# Reading a minibinder interface on a tetratricopeptide repeat protein

The surface covered by this binder ran across several helices and adjoining loops of a tetratricopeptide repeat protein from an Acidobacteriota bacterium. It mixed nonpolar and aromatic side chains with clusters of acidic ones. All structures and outcomes described here are model-based predictions, and none has been checked by experiment.

Target sequence (possibly one domain of the protein): MAGESRNNQTMQRHKDVYRLYEDSLKLLHAKKYKEATALLEEIRDNFPENLEIVARVNEWLKVSAKRTLAEEEADPRDATTWVERGVVYHNSGDYPQAIVCFKKALEMAENQDQNYMYYVLASSEAAQGNTDKALGYLKKAIQMKNELRFMARSDPDFEKLSDNSEFRELVRPQNK

Starting minibinder, 79 residues: DEFEVLRDRAYDEMKREAERSRQRESRRGYRRIVEIIKKIKNADREEFRKYLRELERFVRGRFFYRPVLLRAYSVYRLL

Predicted complex (target, then binder):
């Protein structure tokens, strides 16, 4: 009976995730992209064990975020909103557009925030394989705020650089 | 104590950064990062290291919460 109870709970979770996924597709079909995004994110967060659904959810999240952005025609008025827009492009793999957004954010950023703008520029350049540009931006970010080396060490966007000797030196824990 | 001062300042800053990203993340994601931030509020150095690692794992793939992690790293240099 214990095996049956555990199996019933597993089957119920399986049914639950598919119901939520179907609901998210209905929201996407209705062009309710913000609501669809919220539900898709909850599916990803609550059912991480369902690798197939999470993979599908991640692809729909990219689509929904891009559609939401396409409905926003006015340019951002501050650095933070430019970063948010750049993140949508970055997450969808449109690194050139992400970099454009992050450069505009850098232009508007106050001096104490510029270190982060260089960091997100580095992350997008690294993600698209532009090693020299990524390292240049990362070095500048770390020179302005040394703590960024700890973030870069664990950042998936820099995975392609993990064996690069200059990257390793930049992100060493006790670097000057 | 310099650690406690920086921890408390980082706590306040992390709360503000999480709130800025609330609309860009799920309601459950927001609850989870707020829960992690609350654990930091009175953490000693060893606990802070533990919760920082938890924050790192949570923020992986959640780009909008990266500024929260950055605020926590301002304290890490004292660890």
């Amino acid at each position: 009976m214990a095996g049956e109870s555990r199996n019933n709970q597993t089957m119920q979770r399986h049914k639950d995730v598919y119901r939520l996924y179907e609901d998210s597709l209905k929201l996407l079909h209705a062009k309710k992209y913000k609501e669809a995004t919220a539900l898709l994110e909850e599916i990803r967060d609550n059912f991480p064990e369902n690798l197939e659904i999470v993979a599908r959810v991640n692809e729909w999240l990219k689509v929904s975020a891009k559609r939401t952005l396409a409905e926003e025609e006015a340019d951002p008025r501050d650095a933070t909103t430019w970063v948010e827009r750049g993140v949508v492009y970055h997450n969808s793999g449109d690194y050139p557009q992400a970099i454009v957004c992050f450069k505009k954010a850098l232009e508007m950023a106050e001096n104490q925030d510029q270190n982060y703008m260089y960091y997100v520029l580095a992350s997008s350049e690294a993600a698209q394989g532009n090693t020299d540009k990524a390292l240049g931006y990362l070095k500048k970010a770390i020179q302005m705020k040394n703590e960024l080396r700890f973030m870069a060490r664990s950042d998936p966007d820099f995975e392609k650089l993990s064996d690069n000797s200059e990257f390793r030196e930049l992100v060493r824990p006790q670097n000057k | 104590d310099e650690f406690e001062v920086l921890r408390d300042r980082a706590y306040d800053e992390m709360k503000r950064e999480a709130e800025r990203s609330r609309q860009r993340e799920s309601r459950r994601g927001y609850r989870r990062i707020v829960e992690i931030i609350k654990k930091i509020k009175n953490a000693d150095r060893e606990e802070f290291r533990k919760y920082l690692r938890e924050l790192e794992r949570f923020v992986r793939g959640r780009f909008f919460y990266r500024p929260v992690l950055l605020r926590a790293y301002s304290v890490y240099r004292l660890l």

At the start, most contacts came from the binder's fourth helix. Its F63 and F64 lay against target V87, while its L69, L70 and Y73 gathered around target M151, and its R66 paired with target D155 and D157. Each new design was made from the current lead, the best design up to that point, and compared with it.

## Design 1: R77E

R77E left predicted binding essentially unchanged. In the binder's fourth helix, R77 had formed a salt bridge with target E147. The glutamate found other partners on the target, pairing with R149, hydrogen bonding to N146 and resting against F150. Elsewhere, binder L70 reached target E147, and binder R60 lost its hydrogen bond to the backbone of target S154. With both charges available nearby, the gains and losses may have cancelled. The starting design remained the current lead.

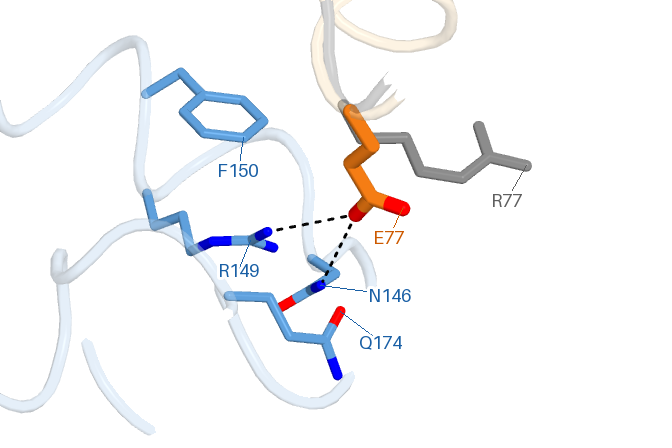
R77E beside target N146, R149 and F150, with the old binder overlaid on the new pose, the old side chain gray, the new one orange and target residues blue. Each close-up shows one of several predicted models, with close polar atoms joined by dashes; a bond that most other predictions lack is treated as absent in the text.

## Design 2: E25A and Y73R

With E25A and Y73R together, predicted binding was much weaker. Binder E25, in a loop, had only grazed target E41, whereas Y73, in the fourth helix, had lain against target E147, F150 and M151. The variant could not be placed reliably on the target. Losing an aromatic ring from a largely nonpolar patch was a plausible cause, but the two substitutions were not separated.

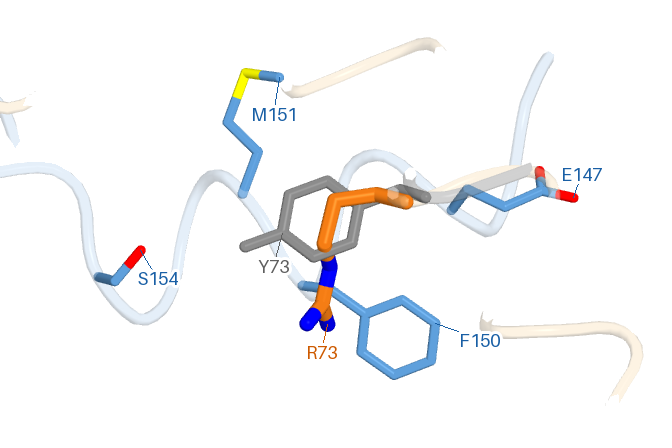
Y73R near target E147, F150, M151 and S154, overlaid on the earlier design's pose.

## Design 3: L69M and L70I

The pair L69M and L70I was computed to be strongly unfavorable. Both leucines sat in the binder's fourth helix and touched target M151, with L70 also reaching K145 and L148. No dependable binding arrangement emerged. Both replacements were hydrophobic, which suggested that side-chain shape mattered at one or both positions.

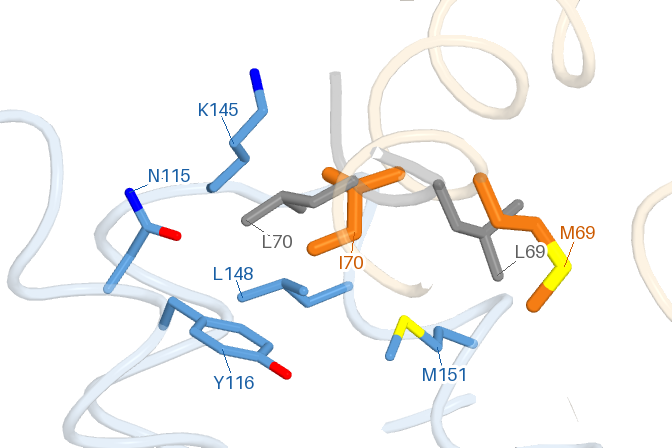
L69M and L70I with target Y116, K145, L148 and M151.

## Design 4: R27N

Predicted binding was weaker with R27N. Binder R27, in the second helix, had made only glancing contact with target E42, yet the variant's position on the target became uncertain. That contact explained little. Asparagine may have given up a general attraction to this acidic region, or supported the helix less well.

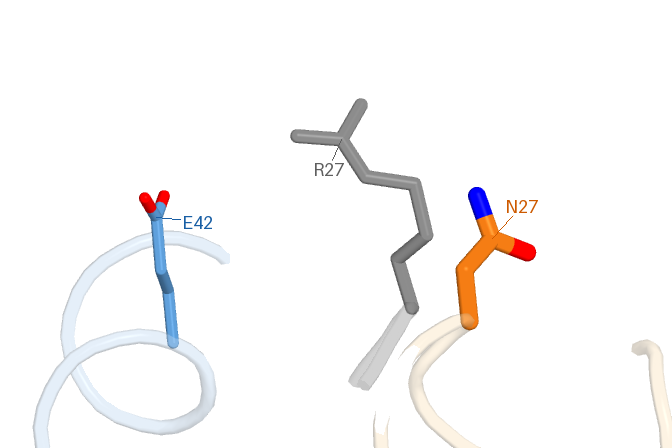
R27N next to target E42.

## Design 5: R32Y and P67M

Combining R32Y with P67M sharply reduced predicted binding. Binder R32, in the second helix, had no consistent partner on the target, while P67, in the fourth, rested on target Y116. The model found no convincing complex. Methionine may have fitted poorly where the compact proline ring had been, although an effect of R32Y could not be excluded.

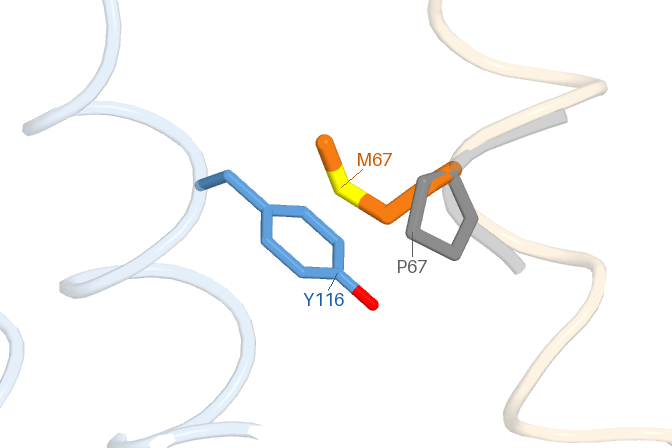
P67M beside target Y116.

## Design 6: R24Y and R77E

R24Y together with R77E made predicted binding much stronger. In the binder's first helix, R24 had lain against target E84, and the tyrosine kept that contact while adding a hydrogen bond to it. Binder E77 again paired with target R149 and touched F150, though it sat close to the like charge of E147. Binder R66 also gained a hydrogen bond to target S123.

Since R77E alone had made little difference, Y24 was the likelier source of the gain, perhaps because its rigid ring offered both a packing surface and a well-placed hydroxyl. This design became the current lead, carrying both substitutions forward.

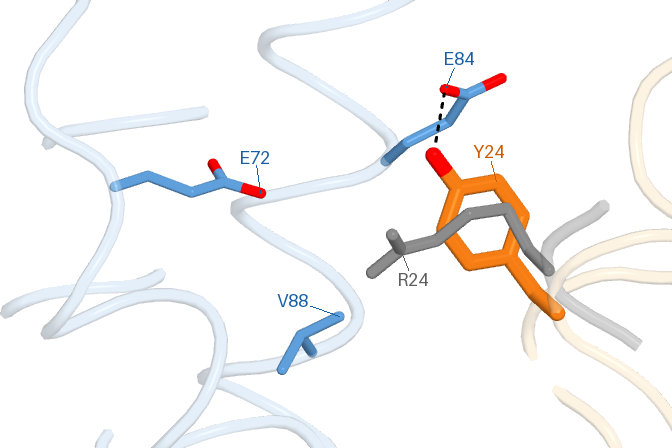
R24Y among target E72, E84 and V88.

## Design 7: E25D

E25D was computed to be highly unfavorable. The glutamate in this binder loop had scarcely reached target E41, and aspartate kept its charge while shortening the side chain by one carbon. Even so, no well-defined complex was obtained. The contacts did not account for this, though a change in the loop's preferred shape was possible.

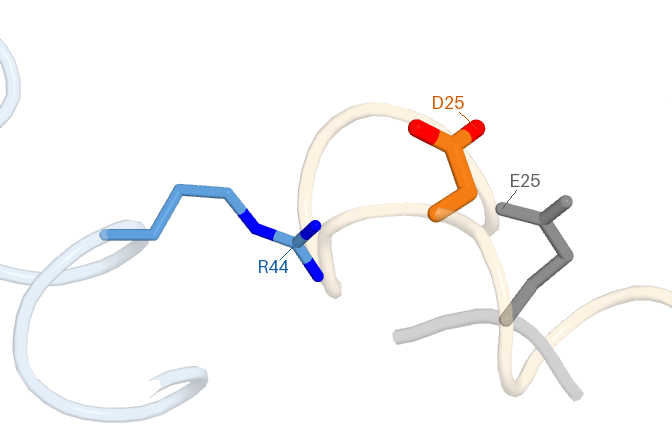
E25D near target R44.

## Design 8: R20W and R27L

Predicted binding fell steeply with R20W and R27L. Binder R20, in the first helix, had rested on target T80, and R27 had brushed target D45. Where the variant would sit was unresolved. Each substitution put a hydrophobic group in place of a positive charge near acidic parts of the target, so either could have contributed.

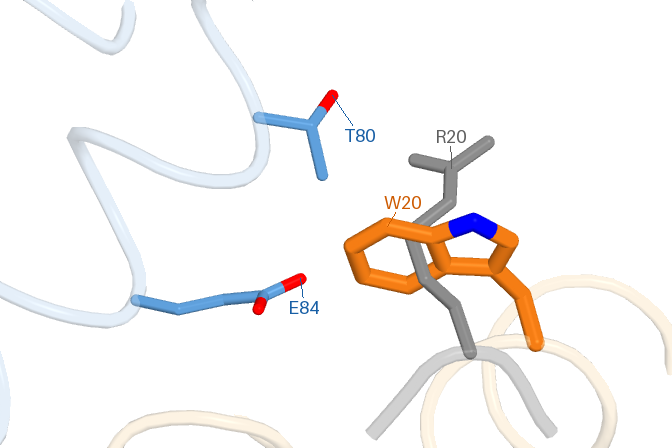
R20W with target T80 and E84.

## Design 9: R66F

R66F gave far weaker predicted binding. From the binder's fourth helix, R66 had formed salt bridges with target D155 and D157, hydrogen bonded to S123 and lain against M151. The variant had no trustworthy placement. Phenylalanine could offer nonpolar surface but neither charge nor hydrogen bond donors, so it probably left the target's aspartates without a suitable partner.

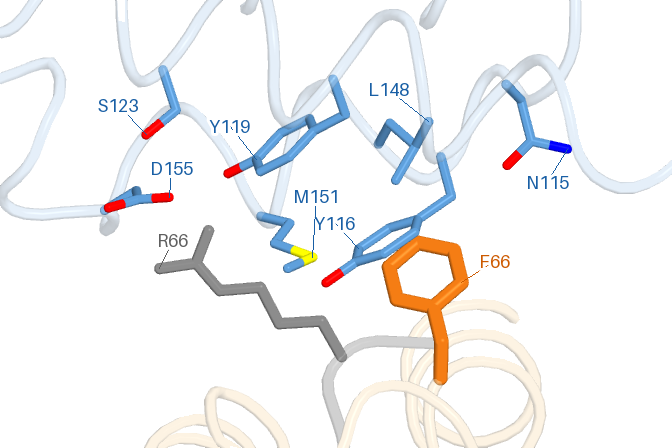
R66F surrounded by target Y116, Y119, S123, M151 and D155.

## Design 10: R27K

R27K was computed to be roughly neutral. Where binder R27 had just skimmed target D45, the lysine settled against it and made a hydrogen bond involving the backbone. Binder R28 also picked up target P48, and binder E77 touched target E147. These additions brought no clear benefit, and the current lead kept R27. Tolerance of lysine but not asparagine was consistent with a preference for a long, positive side chain.

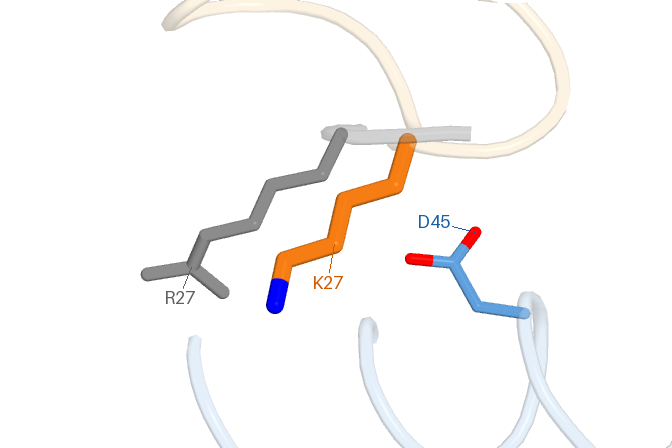
R27K next to target D45.

## Design 11: P67F

With P67F, predicted binding was greatly reduced. Binder P67 had sat against target Y116, and the phenylalanine variant did not settle into a credible complex. As with the earlier design containing methionine here, a larger side chain may have crowded the site. Removing proline could also have altered the local geometry of the fourth helix.

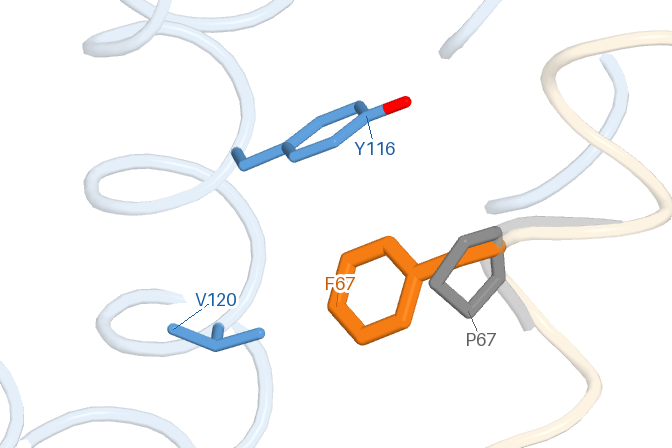
P67F with target Y116 and V120.

## Design 12: Y73L

Y73L proved strongly unfavorable in the calculations. In the current lead, binder Y73 lay across target F150 and M151, and with leucine the binding arrangement became doubtful. Hydrophobicity alone seemed insufficient, possibly because a shorter, branched side chain could not cover the same surface as a flat ring.

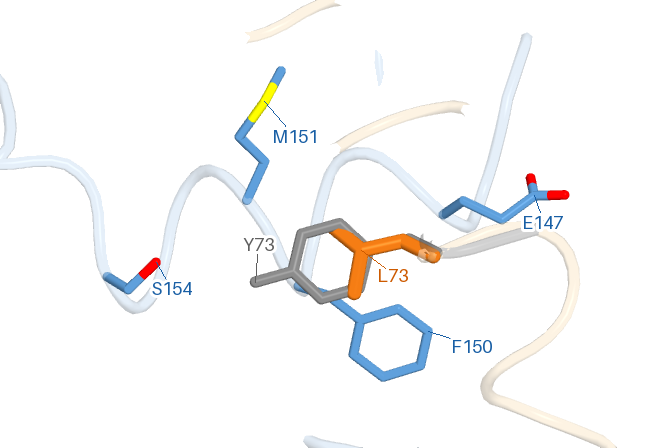
Y73L near target E147, F150, M151 and S154, overlaid on the earlier design's pose.

## Design 13: Y24K

Predicted binding was much weaker after Y24K. The lysine still lay against target E84, but a salt bridge replaced the tyrosine's hydrogen bond, and binder R66 lost its hydrogen bond to target S123. Both arginine and lysine had now fared worse than tyrosine at this position. An exposed salt bridge competes with water and restrains a flexible side chain, which may explain why opposite charge was not enough.

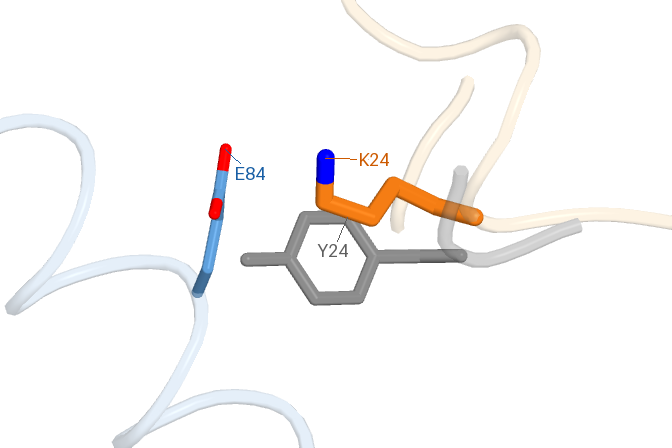
Y24K beside target E84.

## Design 14: Y73N

Y73N markedly reduced predicted binding. A small polar amide replaced the binder ring that had covered target F150 and M151, and the model could not dock the variant with any certainty. Taken with leucine and, less directly, arginine at this position, the result suggested that the patch favored a broad aromatic side chain.

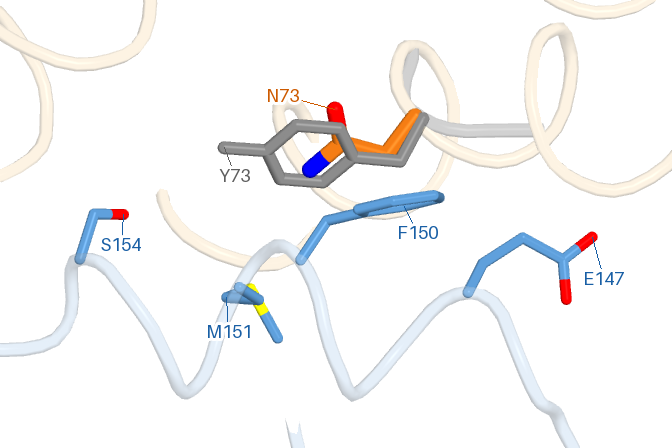
Y73N near target E147, F150, M151 and S154, overlaid on the earlier design's pose.

## Design 15: F63R

F63R improved predicted binding. In the binder's fourth helix, F63 had touched target V87, H90 and V120. Arginine gave up V120 but stayed against V87 and H90, hydrogen bonded to H90 and N91, and formed a salt bridge with D157. Nearby, binder R66 lost its hydrogen bond to target S123 but gained contact with Y116 and Y119, and binder L70 also reached Y116.

Arginine probably suited this boundary between nonpolar and polar surface because its carbon chain could pack while its charged tip engaged groups that phenylalanine could not satisfy. This design became the current lead.

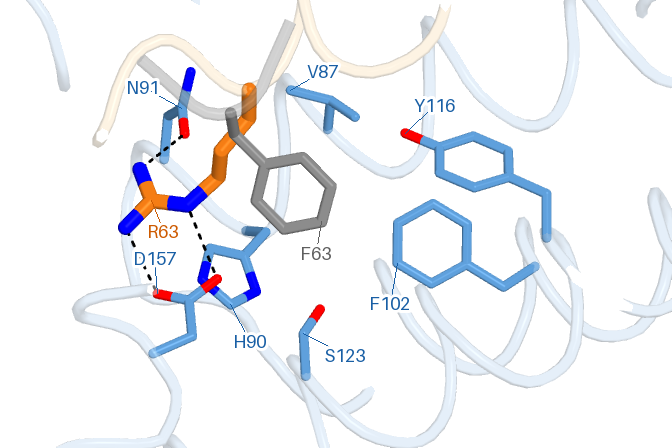
F63R among target V87, H90, N91 and D157.

## Design 16: L70I

Predicted binding stayed about the same with L70I. Isoleucine preserved the contacts of binder L70 with target Y116, K145 and L148 and added M151, while binder Y73 lost touch with M151. The exchange appeared to even out, and the current lead kept leucine. This tolerance pointed toward L69M as the problem in design 3, although that pair had been tried on a different lead.

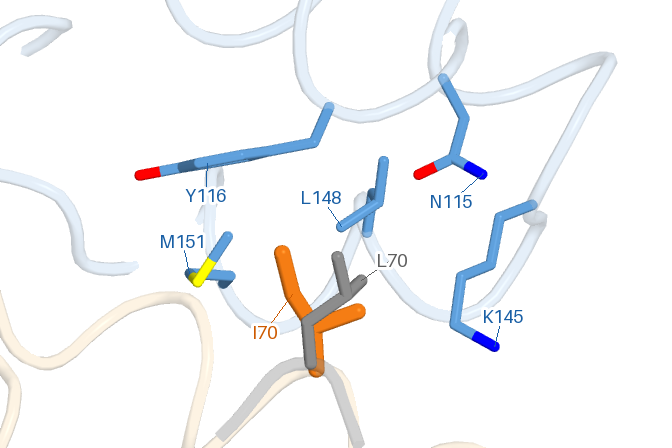
L70I with target Y116, K145, L148 and M151.

## The final lead

The best design overall was design 15, which carried R24Y, F63R and R77E. Its predicted binding was much stronger than that of the starting design, and its interface was modelled with confidence.

Final sequence: DEFEVLRDRAYDEMKREAERSRQYESRRGYRRIVEIIKKIKNADREEFRKYLRELERFVRGRRFYRPVLLRAYSVYELL

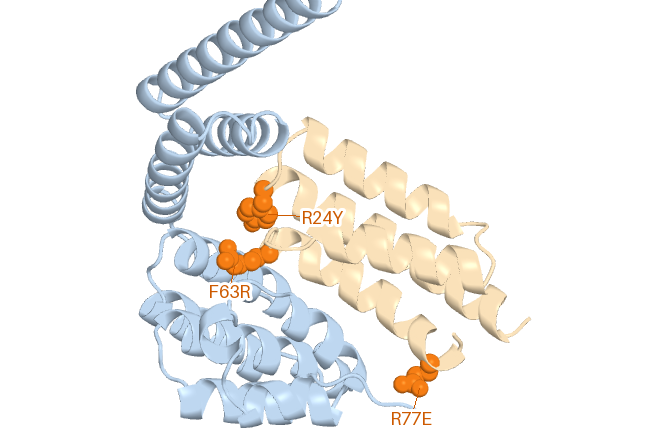
The whole final complex, with the target pale blue, the binder pale orange and the side chains that differ from the start as orange spheres.

## What this target wants from a binder

The predictions favored a fourth helix that matched both the nonpolar and the acidic parts of the target. Its preferred side chains were arginines at binder positions 63 and 66 facing the region around target D155 and D157, proline at 67 against target Y116, and tyrosine at 73 over target F150 and M151. Binder position 70 accepted leucine or isoleucine, while leucine was the safer choice at 69. Binder R60, F64 and Y76 also supported the interface, but were never varied.

Outside that helix, the models favored tyrosine at binder position 24 against target E84, arginine or lysine at 27, and keeping glutamate at 25. Binder position 77, near target E147 and R149, tolerated either charge.

The changes to avoid, according to the predictions, were removing the charge at binder position 66 or 27, adding bulk at 67, giving up the ring at 24 or 73, and shortening the side chain at 25.